# Mutations at the interface of an antibody Fv with a Methylotenera DUF5659 protein

The starting design is an antibody Fv modelled against a DUF5659 domain-containing protein from Methylotenera sp. All structures and binding effects described here are predicted by computation, not measured in a laboratory.

Target sequence: MIQEYRTTDIVLAAYLRLNECAMLDIEKVGARGTFVFGNVNDDLVTAYDLGRASVEPVAFNNMIRQLTTSVRRIEQQ

Starting design: VH: EVQLVESGGGLVQPKGSLKLSCAASGFTFKSSWMNWVRQAPGKGLEWVARIRSEEGSLVTYYADSVKDRFTISRDDSQSMLYLQMNNLKTEDTAMYYCVRGRMEYWGQGTSVTVSS VL: DIQMTQSPASLSASVGETVTITCRASGNIDGILAWFQQKQGKSPQLLVYNAGILFDGVPSRFSGSGSGTQYSLKINSLQPEDFGSYYCQHSQGGSYTFGGGTKLEIK

Folding the sequences together gives this model.
Amino acid sequence: MIQEYRTTDIVLAAYLRLNECAMLDIEKVGARGTFVFGNVNDDLVTAYDLGRASVEPVAFNNMIRQLTTSVRRIEQQ
Amino acid sequence: EVQLVESGGGLVQPKGSLKLSCAASGFTFKSSWMNWVRQAPGKGLEWVARIRSEEGSLVTYYADSVKDRFTISRDDSQSMLYLQMNNLKTEDTAMYYCVRGRMEYWGQGTSVTVSS
Amino acid sequence: DIQMTQSPASLSASVGETVTITCRASGNIDGILAWFQQKQGKSPQLLVYNAGILFDGVPSRFSGSGSGTQYSLKINSLQPEDFGSYYCQHSQGGSYTFGGGTKLEIK
């Protein structure tokens, strides 16, 4: 069973992607993108919420740009 | 065990109507996104419609080929998914599958034939 | 709208061979791509999601790869049960698009 985790937080989404979480869809309501992930490891989200997450800066910046571009490509639902 | 059982298929004339049903069991239906996918005889798969859960405000999505003719709906109290098909065309002839979530669970399908 | 182009349309191979099926998207799909197997007279079954993650119970001889617009499904050491049709699928904005399919036949 693929359990969904949904977030509008692009920083969290980039962090999850860099930690190899599966992104299953990007949905858009108005200008806001919702990133849909499958089977996210709860430890990653906990670390993020507690301010303990870390990323490689260049990879993170590139991921933010990729996700921003992807949201802009999606027509509003 | 997840089970999806489609019904309501049959023979119908062009411009006619038909309502398909899918009985779901073995999972929390009201929390699941649901889809209809069809396959014309000897052809590939075509996604038809999707409906989100109540938590997703029951938002619906349709393929362009069926917009304004088909309506997807659900009854969470009975764990039922529906597809109302109006103004049917011969190109709507297909096996129709009830599909859960990110398409990891598929029903066995119900056959629809639109013929004069 | 994203179009998915799948190739080849059909493929013949022998048990024990390795085959590769490809799927090309009309624009970047960010690895949001799944592969399905459909055996004759049966419902499709999910094999791979997120381009490369095997769904539960899928044998390790299946593998998916790709990024951007170009994706592949590889089947190592074909088994008799692997013959059938294969479809790629993308989702975006809540909508789904399937590739045209690849029929894998026994040689």

Numbering is sequential along each chain. The light-chain CDR-L3 loop hydrogen-bonds to the target strand at L24, D25 and I26, while CDR-L1 reaches target R17, M23 and the helix bearing S70 and R73. Heavy-chain loops face target M1, E4, R6 and E27.

## 1. Light-chain G to N at position 93

This mutation leaves the Fv a stronger predicted binder. Light-chain N93 keeps the backbone hydrogen bonds to target D25 and I26 and loses the one to Q77. It adds a hydrogen bond to the target K28 backbone and packs against E27 and I74. A short amide probably secures more of the strand without disturbing the backbone pairing. The mutant becomes the baseline.

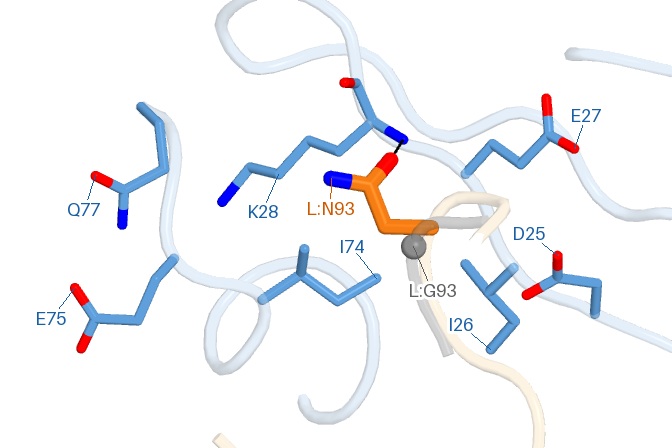
Light-chain G to N at position 93 near target D25, I26 and K28, with the old residue gray, the new orange and the target blue. Each close-up shows one of several predicted models, with close polar atoms joined by dashes; the text follows the consensus of the predictions, so the two can differ.

## 2. Light-chain D to S at position 30

For this mutant, predicted association is disfavored relative to the baseline. Light-chain S30 retains the backbone hydrogen bond to target R17 but loses the bond to target S70. The longer, charged aspartate is probably a better partner for that hydroxyl, and it stays.

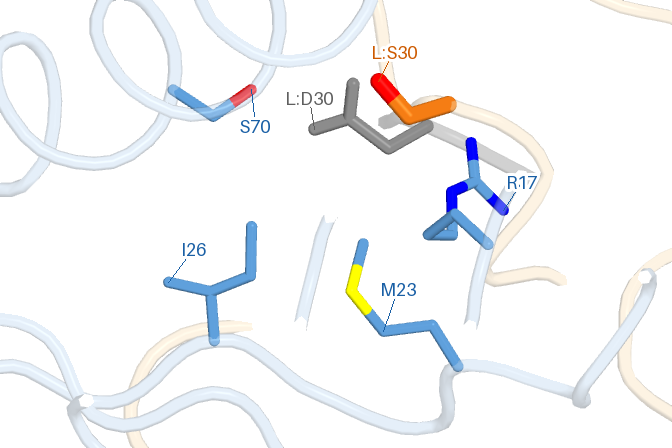
Light-chain D to S at position 30, with target R17 and S70.

## 3. Heavy-chain R to Q at position 52

With glutamine here, the Fv is predicted to bind about as tightly. The salt bridge to target E27 disappears, but so does a close approach to the positive target R6. Lost attraction and relieved repulsion may cancel. The baseline is unchanged.

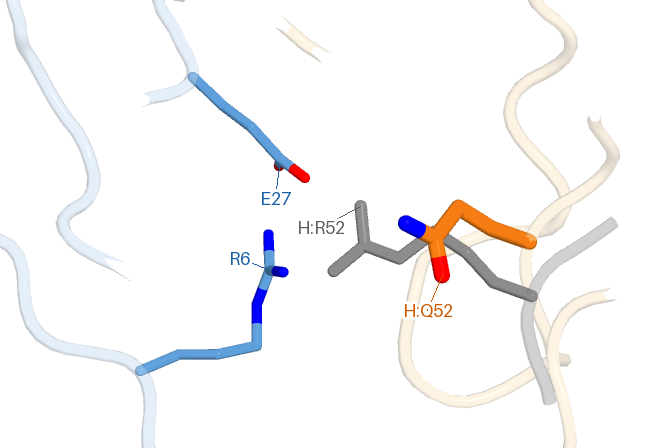
Heavy-chain R to Q at position 52, with target R6 and E27.

## 4. Light-chain N to R at position 93

Arginine makes the Fv a far weaker predicted binder. Light-chain R93 keeps the backbone bonds to target D25 and I26 and adds bonds to the backbones of target I74 and Q77. However, it loses the hydrogen bond to target K28 and brings a positive charge near that lysine, which plausibly outweighs the gains. Asparagine stays.

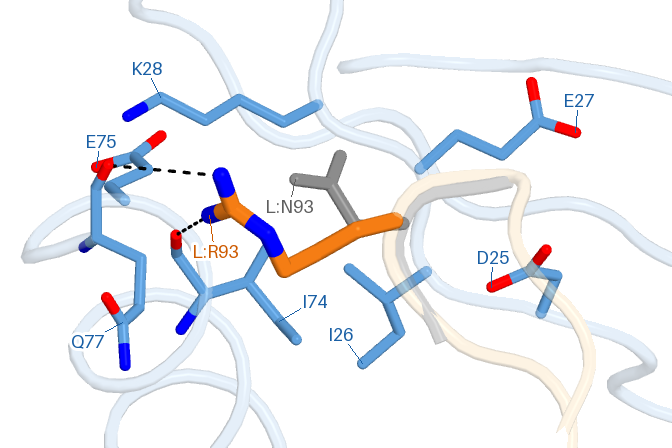
Light-chain N to R at position 93, with target K28, I74 and Q77.

## 5. Light-chain Q to E at position 92

Computed association for this mutant is on par with the baseline. Light-chain E92 preserves the contacts with target D25 and I74 and adds a salt bridge to target R73. Such a pair may only just repay the cost of removing water from its charges. The mutation is not carried forward.

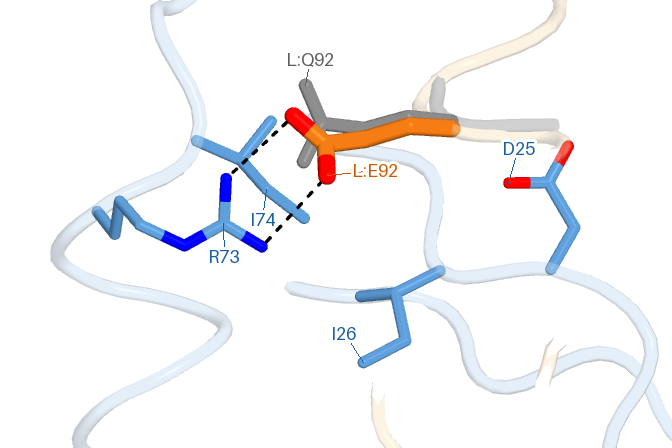
Light-chain Q to E at position 92, with target D25, R73 and I74.

## 6. Heavy-chain R to I at position 100 and light-chain S to H at position 91

With both mutations, the modelled Fv appears to bind far less tightly. Heavy-chain I100 still rests against target M1. Light-chain H91 trades the hydrogen bond to the target L24 backbone for packing against target D25, and light-chain G94 loses its bond to that aspartate. The ring may crowd the loop, but neither mutation is tested alone. Both are dropped.

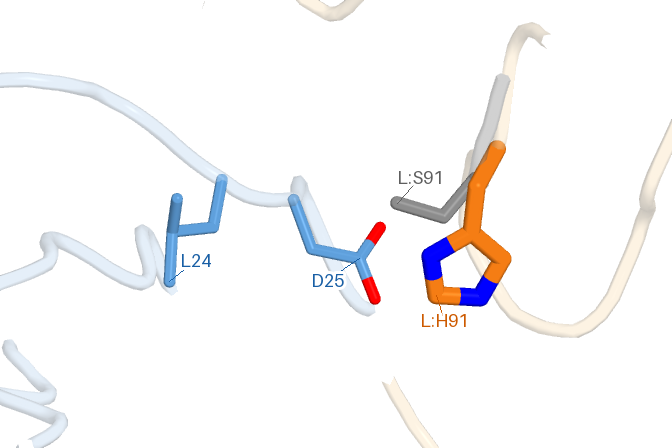
Light-chain S to H at position 91, with target L24 and D25.

## 7. Heavy-chain R to K at position 100 and light-chain I to F at position 32

This pair yields a much weaker predicted binder. Heavy-chain K100 loses most of its contact with target M1. Light-chain F32 covers target M23 through I26 as before, but hydrogen bonds from light-chain D30 to target R17 and from light-chain N50 to target M23 disappear. Either the shorter lysine or the bulkier ring could be responsible, and neither is kept.

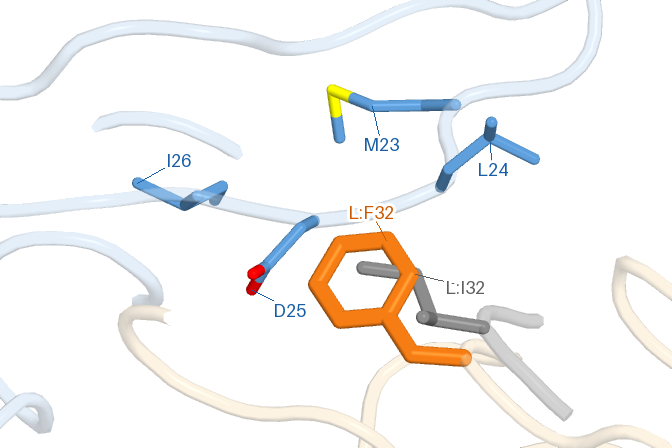
Light-chain I to F at position 32, with target M23 through I26.

## 8. Light-chain D to P at position 30

For the proline mutant, predicted association is strongly disfavored relative to the baseline. Light-chain P30 packs against target M23 but bonds to neither target R17 nor S70. Proline lacks a backbone NH and constrains the loop, which may explain why it costs more than serine, where the backbone bond survives. Aspartate stays.

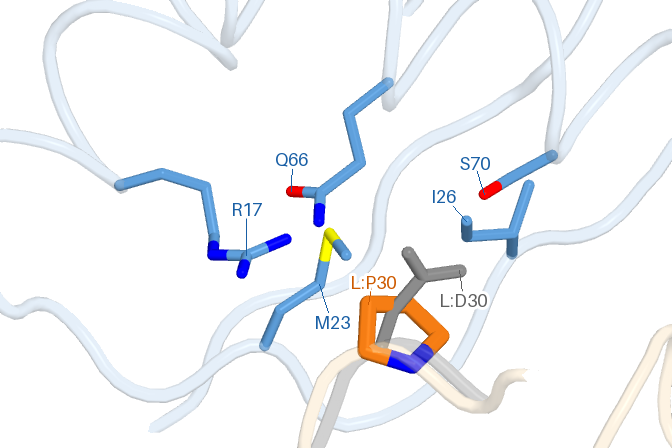
Light-chain D to P at position 30, with target R17, M23 and S70.

## 9. Heavy-chain R to K at position 50 and R to S at position 102

With these mutations, the Fv is expected to bind about as tightly as the baseline. Salt bridges from heavy-chain R50 to target E27 and from heavy-chain R102 to target E4 and D25 give way to glancing contacts. Relief of repulsion near target R6 may compensate, or the bridges may contribute little overall. The baseline stands.

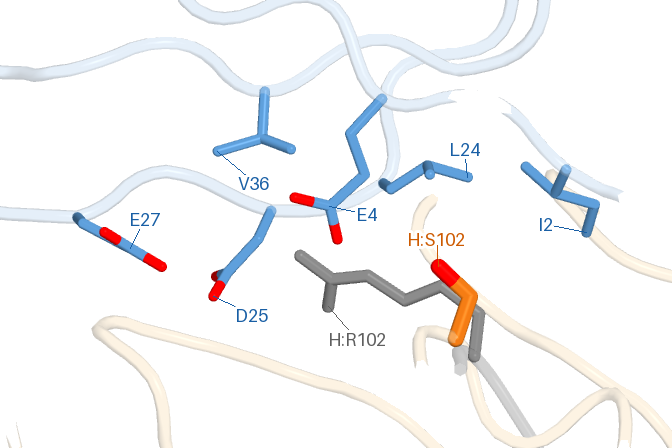
Heavy-chain R to S at position 102, with target E4, L24 and D25.

## 10. Heavy-chain W to A at position 33 and S to T at position 53

Together these mutations make a stronger predicted binder. Heavy-chain W33 packs against target E4 and R6, whereas its replacement has no persistent target contact, and heavy-chain position 53 has none before or after. The contacts do not explain the gain, and neither mutation can be credited alone. Both enter the baseline.

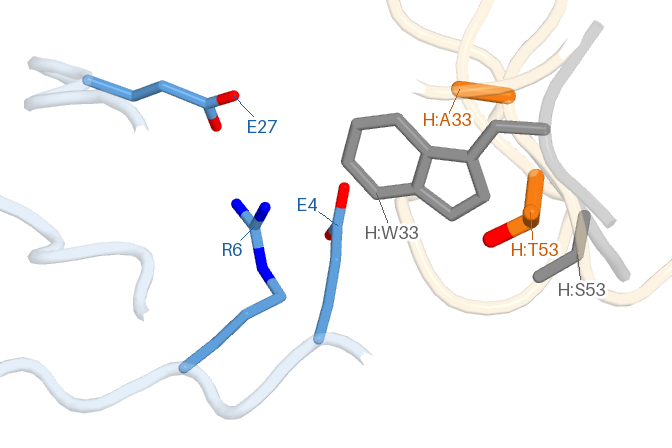
Heavy-chain W to A at position 33 and S to T at position 53, with target E4, R6 and E27.

## 11. Light-chain I to Q at position 53

Modelled association for this mutant roughly matches the baseline. Isoleucine only grazes target A22, and glutamine only grazes target E20 and A22. The position seems too peripheral for the change in polarity to matter, and isoleucine is retained.

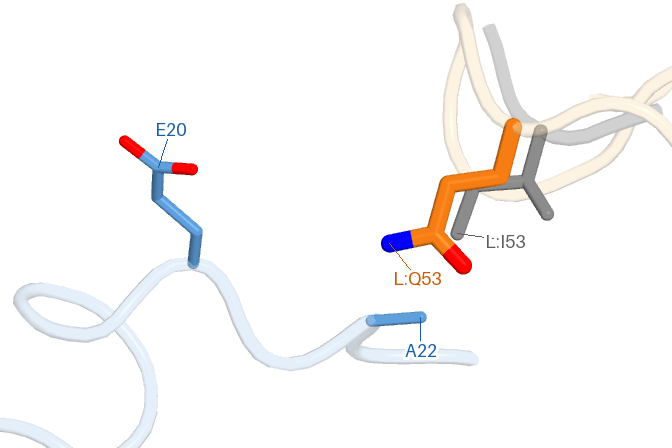
Light-chain I to Q at position 53, with target E20 and A22.

## 12. Light-chain N to I at position 50

With isoleucine here, the Fv is predicted to bind far less tightly. Light-chain I50 keeps the packing against target A22 and extends it to target L24, so the contacts do not account for the loss. A branched, nonpolar side chain may fit this loop poorly. The mutation is discarded.

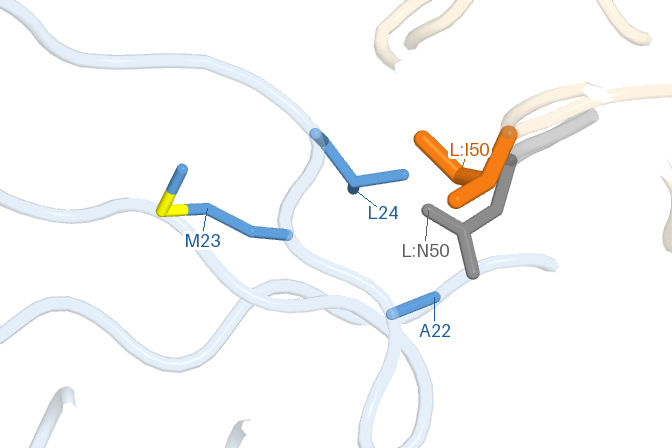
Light-chain N to I at position 50, with target A22 and L24.

## 13. Light-chain Y to T at position 49 and G to Y at position 94

These mutations leave a far weaker predicted binder. Light-chain Y49 packs against target I2, A22 and L24 and hydrogen-bonds to N39, while threonine only brushes target L24. Light-chain Y94 gains packing and a hydrogen bond with target E27 but forfeits the backbone bond to target D25. Either loss could matter, and both mutations are dropped.

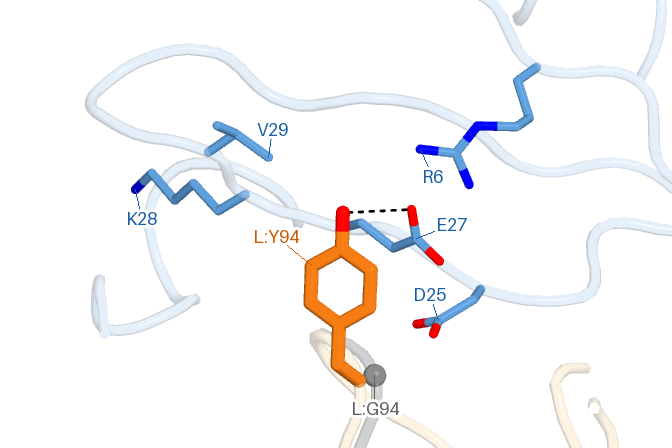
Light-chain G to Y at position 94, with target D25 and E27.

## 14. Light-chain N to M at position 93

For the methionine mutant, computed association is strongly disfavored relative to the baseline. The pose shifts, and light-chain M93 loses the hydrogen bonds to target D25, I26 and K28 along with the packing against target E27 and I74. A long nonpolar side chain apparently cannot replace the amide that helps position this loop. Asparagine stays.

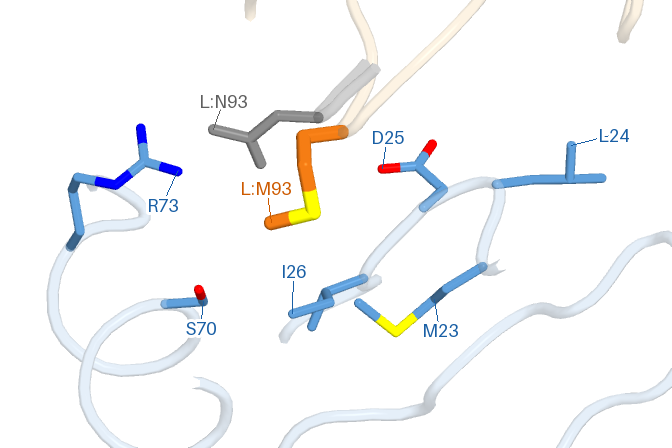
Light-chain N to M at position 93 near target D25 and I26, with the old binder laid onto the new pose.

## 15. Light-chain I to F at position 32 and N to Q at position 93

With this pair, the modelled Fv appears to bind much less tightly. Light-chain F32 touches the same target residues as isoleucine. Light-chain Q93 still bonds to target D25 and K28 but loses the backbone pairing with target I26 and the packing against I74. Its extra methylene may displace the loop, although the phenylalanine, also present in mutant 7, could contribute. Neither is kept.

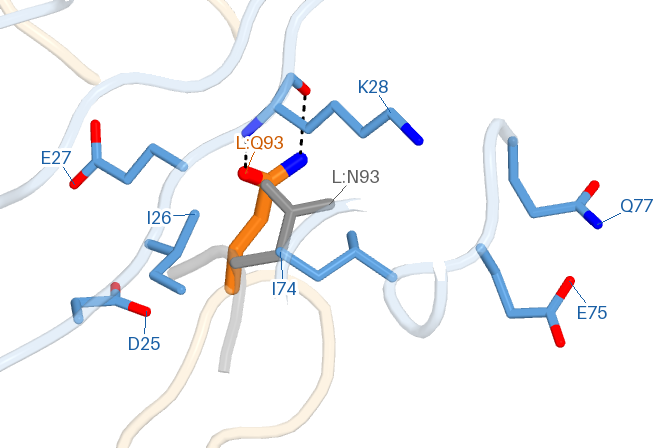
Light-chain N to Q at position 93, with target I26, K28 and I74.

## 16. Light-chain Y to R at position 49 and I to L at position 53

The two mutations produce a far weaker predicted binder. The Fv cannot be placed reliably on the target, so its new contacts are unknown. Removing light-chain Y49 is the likelier cause, since it contacts target I2, A22, L24 and N39 while light-chain I53 is peripheral, but the effects are not separated. The baseline stands.

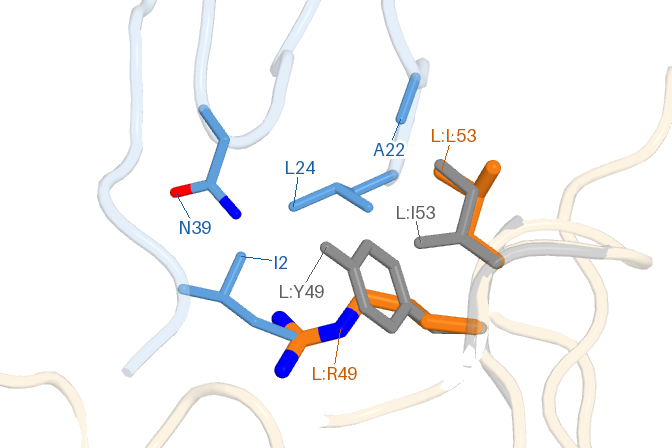
Light-chain Y to R at position 49 and I to L at position 53, laid onto the earlier pose near target I2, A22, L24 and N39.

## 17. Heavy-chain R to F at position 102

For this mutant, predicted association is favored over the baseline. Heavy-chain R102 forms salt bridges with target E4, D25 and E27 but lies near target R6. Phenylalanine instead packs against target I2, E4, L24 and V36. Covering this largely nonpolar patch and removing the repulsion probably outweigh the lost bridges, even though light-chain Y49 also loses contact with target L24 and N39. The mutant becomes the baseline.

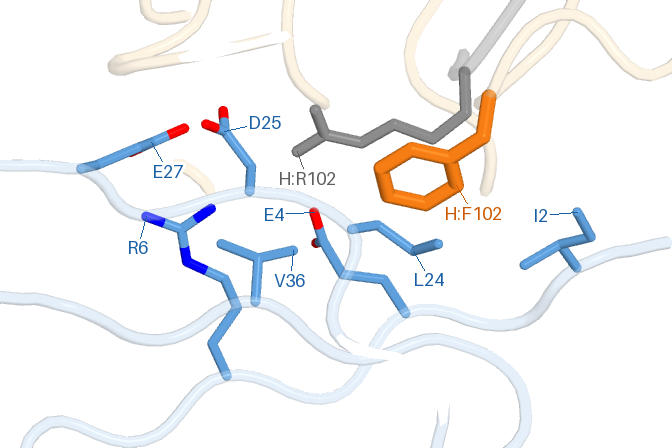
Heavy-chain R to F at position 102, with target I2, E4, L24 and V36.

## 18. Heavy-chain F to Y at position 102 and light-chain Y to H at position 49

With both mutations, the Fv is predicted to bind less tightly. Heavy-chain Y102 gains a hydrogen bond to target E4 but loses target V36, while light-chain H49 keeps target I2 and loses A22. Reduced nonpolar packing at either site may explain the decline. Neither mutation is retained.

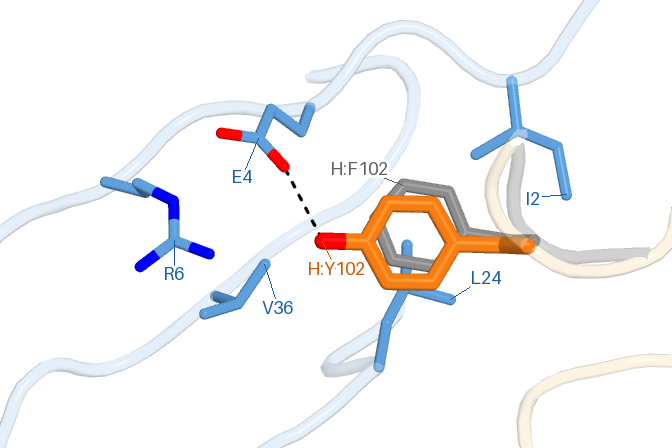
Heavy-chain F to Y at position 102, with target E4, L24 and V36.

## The final design and the target's preferences

The best design is mutant 17, whose predicted binding is far better than that of the starting design and whose interface is modelled with confidence. It carries light-chain G to N at position 93, plus heavy-chain W to A at position 33, S to T at position 53 and R to F at position 102.

Final design: VH: EVQLVESGGGLVQPKGSLKLSCAASGFTFKSSAMNWVRQAPGKGLEWVARIRTEEGSLVTYYADSVKDRFTISRDDSQSMLYLQMNNLKTEDTAMYYCVRGFMEYWGQGTSVTVSS VL: DIQMTQSPASLSASVGETVTITCRASGNIDGILAWFQQKQGKSPQLLVYNAGILFDGVPSRFSGSGSGTQYSLKINSLQPEDFGSYYCQHSQNGSYTFGGGTKLEIK

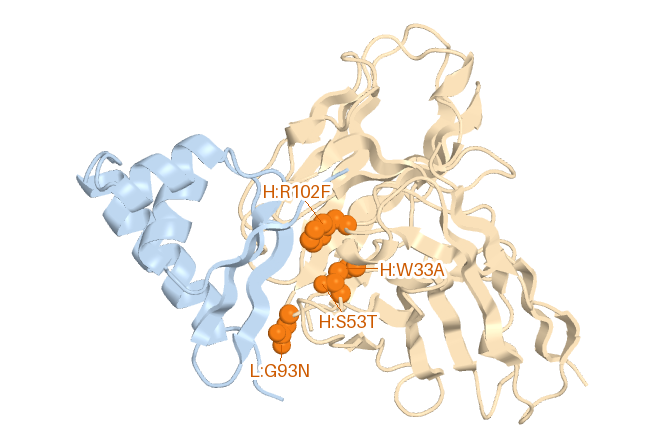
The final complex, with the target pale blue, the binder pale orange and side chains that differ from the start as orange spheres.

The predictions favor a binder whose light-chain positions 91 to 94 hydrogen-bond along the target strand from L24 to K28. Light-chain position 93 does best with asparagine, which reaches target K28 while preserving the pairing with target I26. Longer side chains there fare poorly, as do double mutants that enlarge light-chain S91, G94 or I32.

They also favor a nonpolar aromatic ring at heavy-chain position 102, over target I2, L24 and V36, and the pairing of heavy-chain A33 with T53. Supporting contacts come from light-chain D30, which bonds to target R17 and S70, and from light-chain Y49 and N50 beside target A22, although the tyrosine is only ever replaced in double mutants. The predictions argue against proline at light-chain position 30 and isoleucine at light-chain position 50, and give little reason to pursue extra salt bridges at the expense of backbone pairing or nonpolar packing.